A glutamate on a strand of the Actinomycetes ribonuclease VapC sits in the middle of this binding site, with a pair of arginines just before it in sequence and several acidic residues just after. The binder is an antibody Fv. All structures and binding outcomes here are computational predictions, not assay results.

Target sequence: MEHRADARGHARGPAVIYLDTSAAYKLLSREPEVSEVEALFAEGTELLSSRLLEVELQATVLRRGGALEDVAAILRRVELDAVDDEIIDHALSLQAGLRAMDALHLSTALLYGTDVSAIATYDRELALAAERHGLAIHR

Starting Fv: VH: QVQLVQSGAEVKKPGASVKVSCKAFGYISTLYRLHWVRQAPGQGLEWVGWIYIVRNTTNYAQKFQGRVTMTRDTSISTAYMELSRLRSDDTAVYYCARMARRANDEDIWGQGTMVTVSS VL: DIQMTQSPSSVSASVGDRVTIACRASESIYFRLNWYQQRPGKAPQLLIYAASDLHSGVPSRFSGSGSGTDFTLTINSLQPEDFATYYCQQDYSESVTFGGGTKLEIK

Modelled complex:
């Protein structure tokens, strides 16, 4: 099996899927789409998100009920990027017309360029903005 | 398989700087932090910091703030740790490592680089 | 920084014994606790991640337990190759910290 290289000449890794809070929350709420999200977590798929995911999942569990250890179980499978000035400045430059948290998720995902192959989200506005910026939606 | 190969041993005088390299071979993941961990002779492991390769962002242990700089050159798959204003208690083996955090992560350590600081 | 306190600092045991090593975090780290084994002259090797999950290739005589602040590594039926120093390490915060280590000596 041949290895593909990125623009920097490195062997390419597995596909990376960016996971927003709407997708991750399916695992806590057991909403209808849960099997699609479970598939992402069942294999060796590389998952990326923002540290916003930590805050959003914890806030949701505290507000709606649930167990913090379930949040921790989700987060241990996901690489989390800090919300730093580069991400904030990038979100502002996109002018995507999104709510603040969605704009930061989109900014984070797009900063990885081709290293992120798709975004997993169930938020319609975020999905449309991602497509406008050339980021595929994982189904 | 993935391996991390470090530069050779260094002998330095107090007040000097040292720059240790860590070259990755066979690496295929795009999401990793490269950690630097040191171990003084007969002592435990001490985390120095990490560099997040894809983002080129760093985080240093408070003890090393202002004395350590971590950089990388992705064109040659190499990361660097530079420690300045060396003291005798900086004598240690310095490891670079990709530490596993998520399911299916590889946990990979370099062979270590001995840095000796003596007058 | 989150401090990791490891005990005991050393232990002597015989082949076949059950050995338990404790690690306490200064604040909750949920399940973000790893265990490393370091043989003399070698780099550390991961045994357990996420408090209780065995790393690939690690013998089942190793087990980890705990959550929050209190964690335990257990070695059942100690083998000669288990002579090493063991470290706990948290990766909950952006800044990683290690415990002080436990040296396991085989009688």
């Amino acid at each position: 099996m041949e290895h593909r290289a990125d623009a920097r000449g490195h062997a390419r890794g597995p596909a990376v899927i960016y996971l927003d809070t709407s997708a991750a929350y399916k695992l806590l709420s057991r909403e209808p789409e849960v099997s699609e999200v479970e598939a992402l977590f069942a294999e060796g798929t590389e998952l990326l998100s923002s540290r916003l995911l930590e805050v959003e999942l914890q806030a949701t569990v505290l507000r709606r009920g649930g167990a913090l250890e379930d949040v921790a179980a989700i987060l241990r499978r996901v690489e989390l990027d800090a919300v730093d000035d580069e991400i904030i400045d990038h979100a502002l430059s996109l002018q995507a017309g999104l709510r603040a948290m969605d704009a930061l998720h989109l900014s984070t995902a797009l900063l990885y360029g081709t290293d992120v192959s798709a975004i997993a989200t169930y938020d319609r506005e975020l999905a449309l903005a991602a497509e406008r910026h050339g980021l595929a939606i994982h189904r | 398989q993935v391996q991390l190969v470090q530069s050779g041993a260094e002998v330095k005088k107090p007040g000097a700087s040292v720059k240790v390299s860590c070259k990755a071979f066979g690496y295929i993941s795009t999401l990793y932090r490269l950690h630097w961990v040191r171990q003084a002779p007969g002592q435990g492991l001490e985390w120095v910091g990490w560099i997040y390769i894809v983002r080129n962002t760093t985080n240093y242990a408070q003890k090393f703030q202002g004395r350590v700089t971590m950089t990388r050159d992705t064109s040659i798959s190499t990361a660097y740790m530079e420690l300045s204003r060396l003291r005798s208690d900086d004598t240690a083996v310095y490891y670079c490592a990709r530490m596993a955090r998520r399911a299916n992560d590889e946990d990979i350590w370099g062979q270590g680089t001995m840095v000796t600081v003596s007058s | 920084d989150i401090q990791m306190t490891q005990s005991p600092s050393s232990v002597s045991a015989s082949v076949g014994d059950r050995v338990t090593i404790a690690c306490r975090a200064s604040e909750s780290i949920y399940f973000r606790l790893n265990w490393y084994q370091q043989r003399p002259g070698k780099a550390p090797q991961l045994l357990i991640y996420a408090a209780s999950d065995l790393h690939s290739g690690v013998p089942s005589r190793f087990s980890g337990s705990g959550s929050g602040t209190d964690f335990t590594l257990t070695i059942n039926s100690l083998q000669p190759e288990d002579f090493a120093t063991y470290y706990c390490q948290q990766d909950y915060s952006e800044s990683v910290t290690f415990g002080g280590g436990t040296k396991l000596e085989i009688k």

Numbering runs sequentially along each chain, without an antibody scheme. Binder residues are marked heavy or light; unmarked residues belong to the target.

At the start, that glutamate, E79, forms salt bridges with heavy R33 and heavy R102. Heavy R55 meets the acidic cluster of D81, D84 and E86, while light D53 pairs with R76. Each trial alters the baseline, the best design so far.

Trial 1 makes two CDR-H2 swaps, heavy Y52P + heavy R55Y, and predicted binding is greatly reduced. Heavy Y52 hydrogen-bonds to Y112 and rests against it, while heavy R55 pairs with the acidic cluster. The variant cannot be placed reliably on the target. Losing either the hydroxyl or the charge could be responsible, as could proline's constraint on the loop.

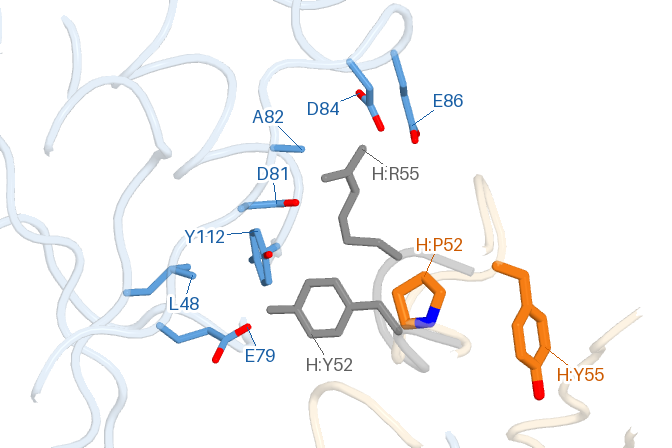
Heavy Y52P + heavy R55Y is laid onto the baseline pose near D81, D84, E86 and Y112, with old side chains gray, new ones orange and target residues blue. Only one of the repeated predictions is pictured each time, with dashes for its possible hydrogen bonds; the text follows the consensus of the predictions, so the two can differ.

Trial 2, heavy A103D in CDR-H3, is expected to give a stronger binder. Alanine only grazes R76 and R77. Aspartate lies against both and forms a salt bridge and a backbone-to-backbone hydrogen bond with R76, while heavy Y52 gains a hydrogen bond to E79. A negative charge appears to suit this basic stretch of helix. The swap joins the baseline.

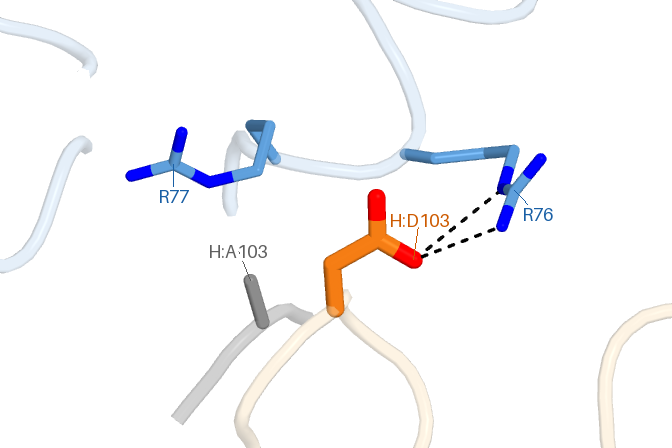
Heavy A103D is shown beside R76 and R77.

In trial 3, heavy G26R + heavy V54I sharply reduces predicted binding. Heavy G26 in CDR-H1 has no lasting target contact, and heavy V54 in CDR-H2 leans on Y112. No dependable pose emerges. Crowding near Y112 or the loss of a flexible glycine is plausible, but the contacts do not settle it.

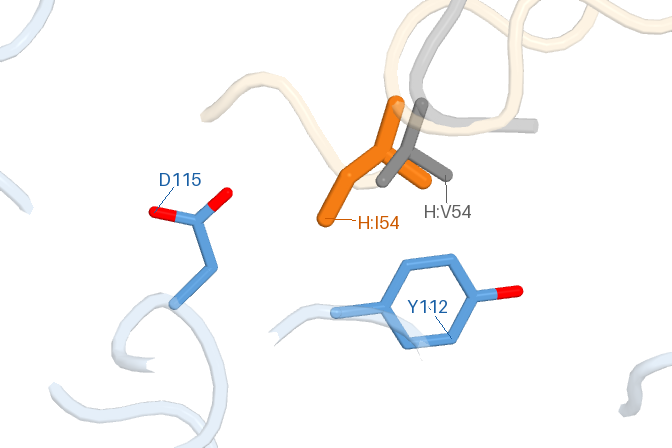
Heavy V54I appears with Y112 and D115.

Trial 4 combines heavy R33L + heavy R102I and is expected to yield a much weaker binder. These arginines, in CDR-H1 and CDR-H3, both pair with E79, and heavy R102 now also reaches E46. Hydrophobic replacements cannot balance those carboxylates, which may be why the model finds no convincing placement.

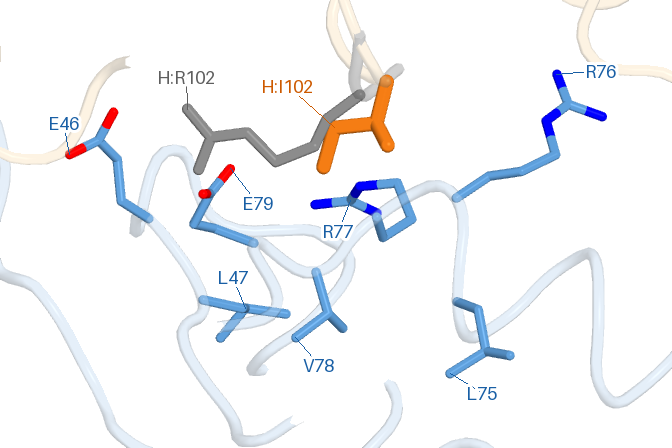
Heavy R102I is overlaid on the baseline pose among E46, R76, R77, V78 and E79.

With heavy T57Y in trial 5, predicted binding is reduced. This CDR-H2 threonine has no steady partner, whereas tyrosine reaches A82 and D84. Other contacts appear too, including a salt bridge from light E94 to R51. These gains leave the decline unexplained, and show that touching more of the target need not help.

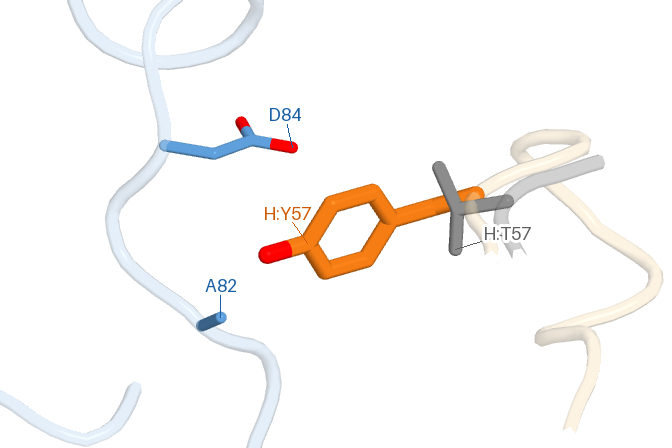
Heavy T57Y is drawn with A82 and D84.

Trial 6 reverses a charge with heavy R102E, and predicted binding is greatly reduced. Arginine bridges to E46 and E79 while lying along R76, R77 and V78. Glutamate would probably repel those acids, and the variant has no reliable pose.

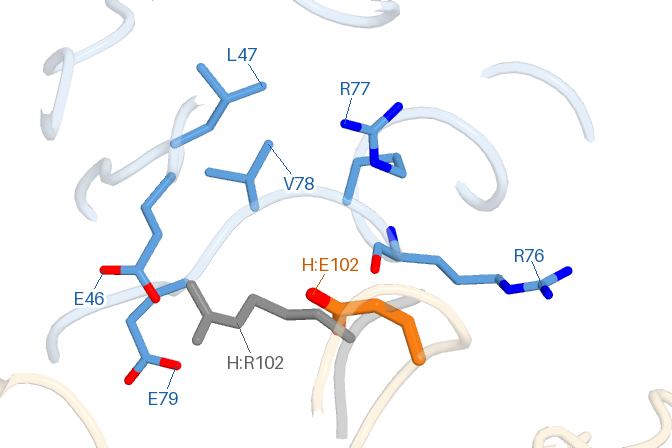
Heavy R102E is laid onto the baseline pose near E46, R77 and E79.

Heavy R33G, in trial 7, is expected to make a far weaker binder. Glycine removes the side chain that pairs with E79, and the binder's placement becomes uncertain. Heavy R102 apparently cannot compensate, although added backbone flexibility may also contribute.

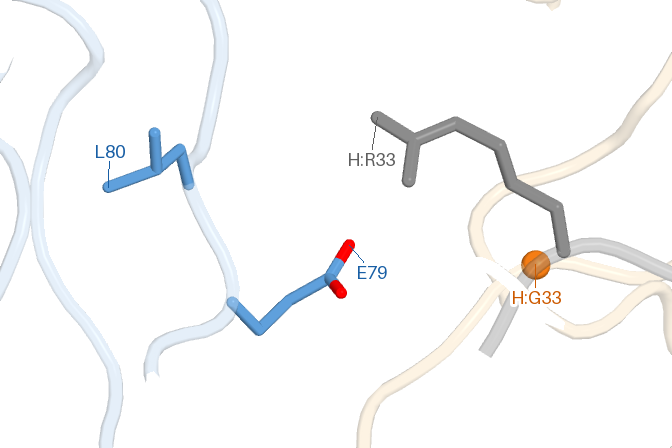
Heavy R33G is shown next to E79 and L80.

Trial 8 tests heavy R55M, which sharply reduces predicted binding. Arginine both pairs with the acidic cluster and rests on I87 and Y112. Methionine keeps a long chain suited to such packing, yet no trustworthy pose results, suggesting that the charged tip matters.

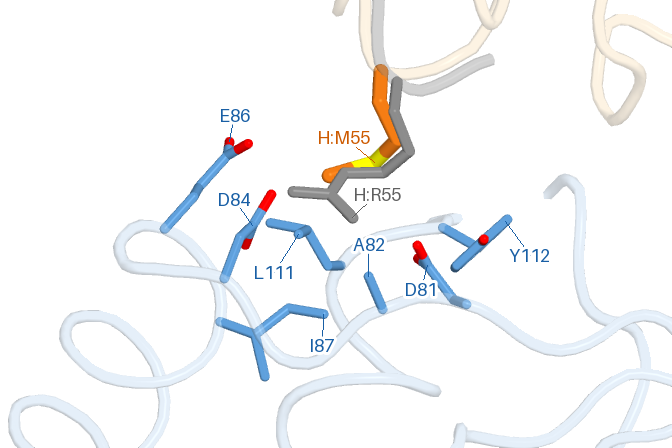
Heavy R55M is overlaid on the baseline pose beside D81, D84, E86, I87 and Y112.

Trial 9 pairs heavy Y52N + light F31W, and the result is expected to be a much stronger binder. Asparagine keeps the hydrogen bond to Y112 but gives up the one to E79. In CDR-L1, phenylalanine touches A72, and the broader tryptophan extends to L75, plausibly burying more hydrophobic surface. Elsewhere, heavy R101 gains a salt bridge to E79, heavy T30 meets D115 and light E94 meets A82. Neither swap can be credited alone, and both enter the baseline.

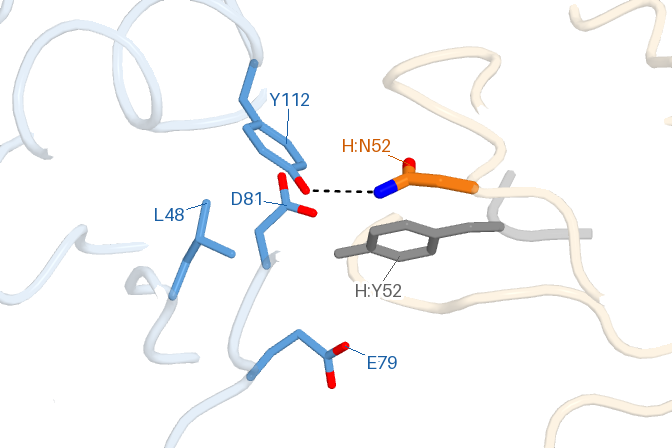
Heavy Y52N appears among L48, E79, D81 and Y112.

In trial 10, heavy D103F leaves predicted binding greatly reduced. Phenylalanine still touches R76, but loses aspartate's salt bridge, backbone hydrogen bond and contact with R77. The binder shifts, separating heavy R102 from E46 and V78, and heavy L31 from E79. A neutral ring seems a poor substitute for the acid.

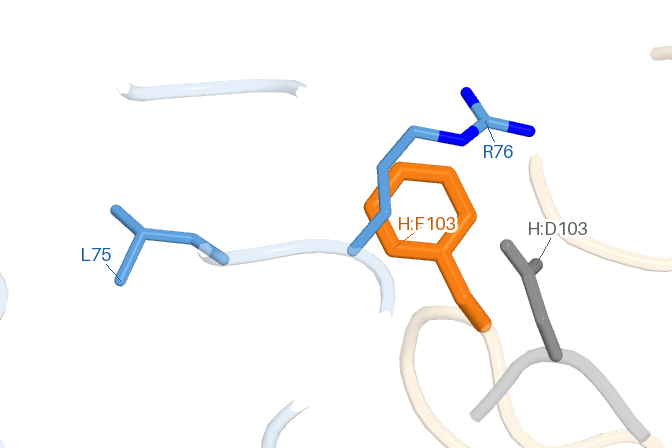
Heavy D103F is shown near L75 and R76, with the old binder laid onto the new pose.

Trial 11, heavy R101K in CDR-H3, is expected to give a weaker binder. Lysine retains the charge but only brushes R76, V78 and E79. The salt bridge to E79 disappears, as does the one from neighboring heavy R102. Arginine's reach and flat, hydrogen-bonding end may matter beyond its charge.

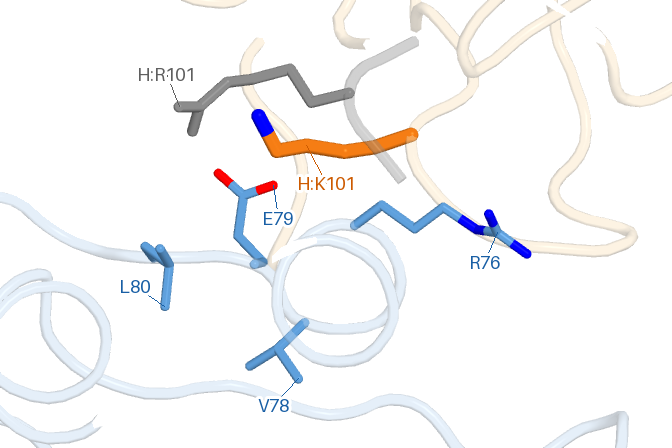
Heavy R101K is drawn with R76, V78, E79 and L80.

Trial 12 introduces heavy V54F, and predicted binding is reduced. Both side chains rest on Y112 and D115, but with phenylalanine, heavy T30 loses D115, heavy L31 loses E46 and heavy S77 loses its hydrogen bond to H10. The added bulk may nudge other parts of the binder away.

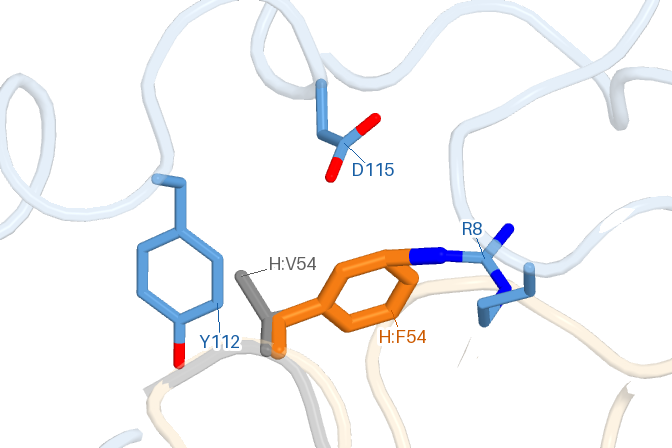
Heavy V54F appears with R8, Y112 and D115.

Heavy R55D + light R32G, in trial 13, is expected to produce a much weaker binder. Aspartate would face the acidic cluster that arginine pairs with, while light R32 in CDR-L1 only skims L75 and L80. The variant has no dependable placement. Losing the positive charge at heavy 55 fits trial 8, though the glycine's share is unknown.

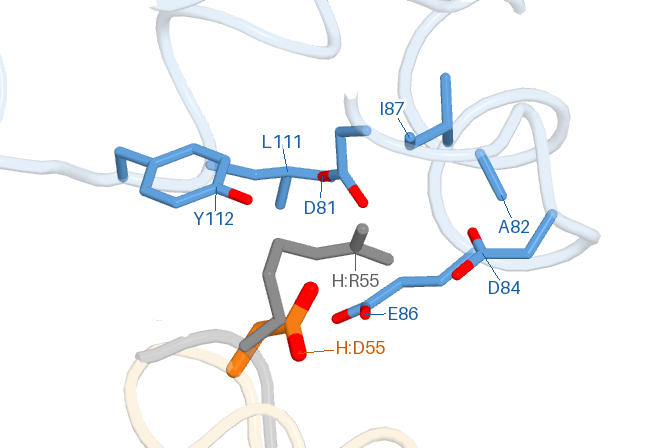
Heavy R55D is laid onto the baseline pose near D81, D84 and E86.

Trial 14 makes the swap heavy D103W, which reduces predicted binding. Tryptophan stays against R77 but gives up aspartate's bonds to R76, and light E94 leaves A82. The penalty is milder than with the smaller phenylalanine, so size alone is an unlikely explanation. Both rings lack the charge that complements R76.

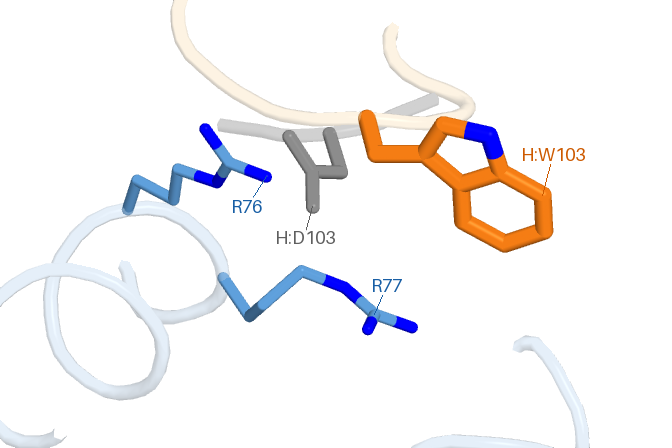
Heavy D103W is shown beside R76 and R77.

With heavy R33T + heavy R102S in trial 15, predicted binding is greatly reduced. Heavy R33 only grazes E79 in this baseline, as does threonine. Serine keeps heavy R102's contact with R77 but loses its salt bridges to E46 and E79. Heavy D103 also loses its bridge to R76, and a new one between light R32 and E54 apparently cannot compensate.

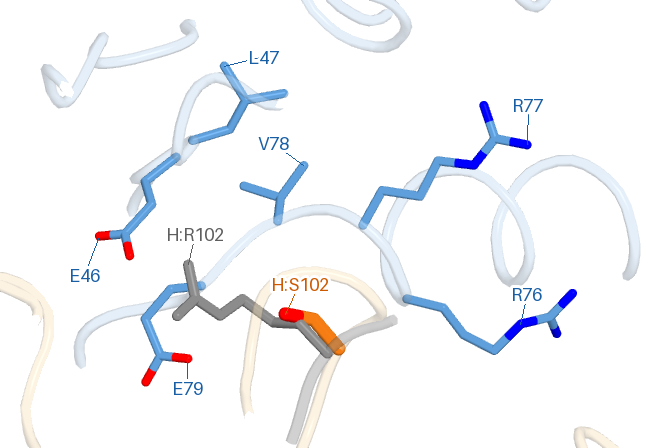
Heavy R102S is drawn among E46, R76, R77 and E79.

Trial 16, light D91Y in CDR-L3, is expected to give a stronger binder. Neither side chain makes steady contact with the target, but light R32 gains a salt bridge to E54. The effect is probably indirect: removing the binder's own acid may free that arginine to turn toward the target. The swap is carried forward.

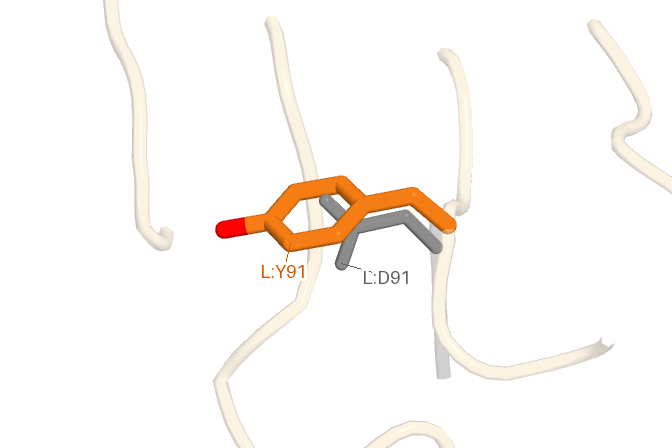
Light D91Y is shown with no target residue close enough to draw.

In trial 17, heavy R33M + light R32N sharply reduces predicted binding. Methionine, like the arginine it replaces, only brushes E79. Asparagine loses touch with the target, ending light R32's close approach to the like-charged R51 but also its salt bridge to E54. That bridge may matter, though every swap of heavy R33 has accompanied a large decline.

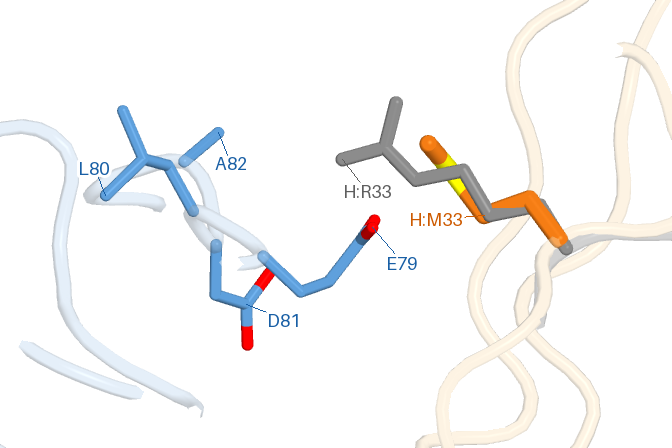
Heavy R33M appears with E79, L80, D81 and A82.

The best design carries heavy Y52N + heavy A103D + light F31W + light D91Y. Its interface is modelled with confidence, and it is expected to be a much stronger binder than the start.

Final Fv: VH: QVQLVQSGAEVKKPGASVKVSCKAFGYISTLYRLHWVRQAPGQGLEWVGWINIVRNTTNYAQKFQGRVTMTRDTSISTAYMELSRLRSDDTAVYYCARMARRDNDEDIWGQGTMVTVSS VL: DIQMTQSPSSVSASVGDRVTIACRASESIYWRLNWYQQRPGKAPQLLIYAASDLHSGVPSRFSGSGSGTDFTLTINSLQPEDFATYYCQQYYSESVTFGGGTKLEIK

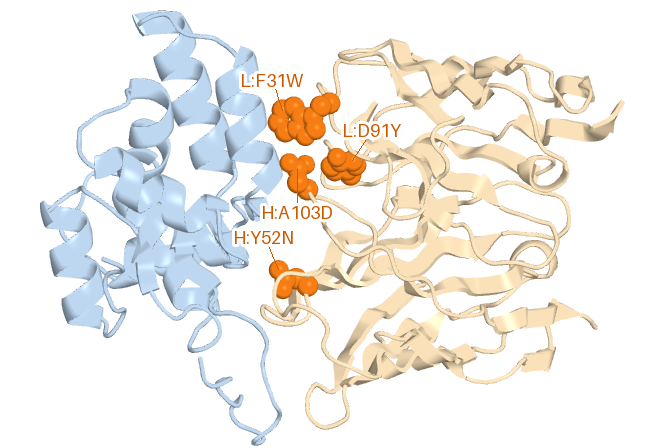
The whole final complex shows the target in pale blue and the binder in pale orange, with side chains that differ from the start as orange spheres.

The predictions favor a binder that matches this target's charges patch by patch. They favor arginine at heavy 55 for D81, D84 and E86, at heavy 101 for E79, and at heavy 102 for E46 and E79. Arginine also appears worth keeping at heavy 33, despite its faint final contacts. The basic R76 is met by aspartates at heavy 103 and light 53, and tyrosine at light 91 seems to help light R32 reach E54.

Around those charges, heavy L31 covers V16 and L48, and a compact valine at heavy 54 fits against Y112 and D115. Asparagine at heavy 52, bonded to Y112, and tryptophan at light 31, lying on A72, L75 and R76, are favored as a pair. The predictions argue against neutralizing or reversing the heavy-chain interface arginines, substituting lysine at heavy 101, or placing large aromatic rings at heavy 54, heavy 57 or heavy 103.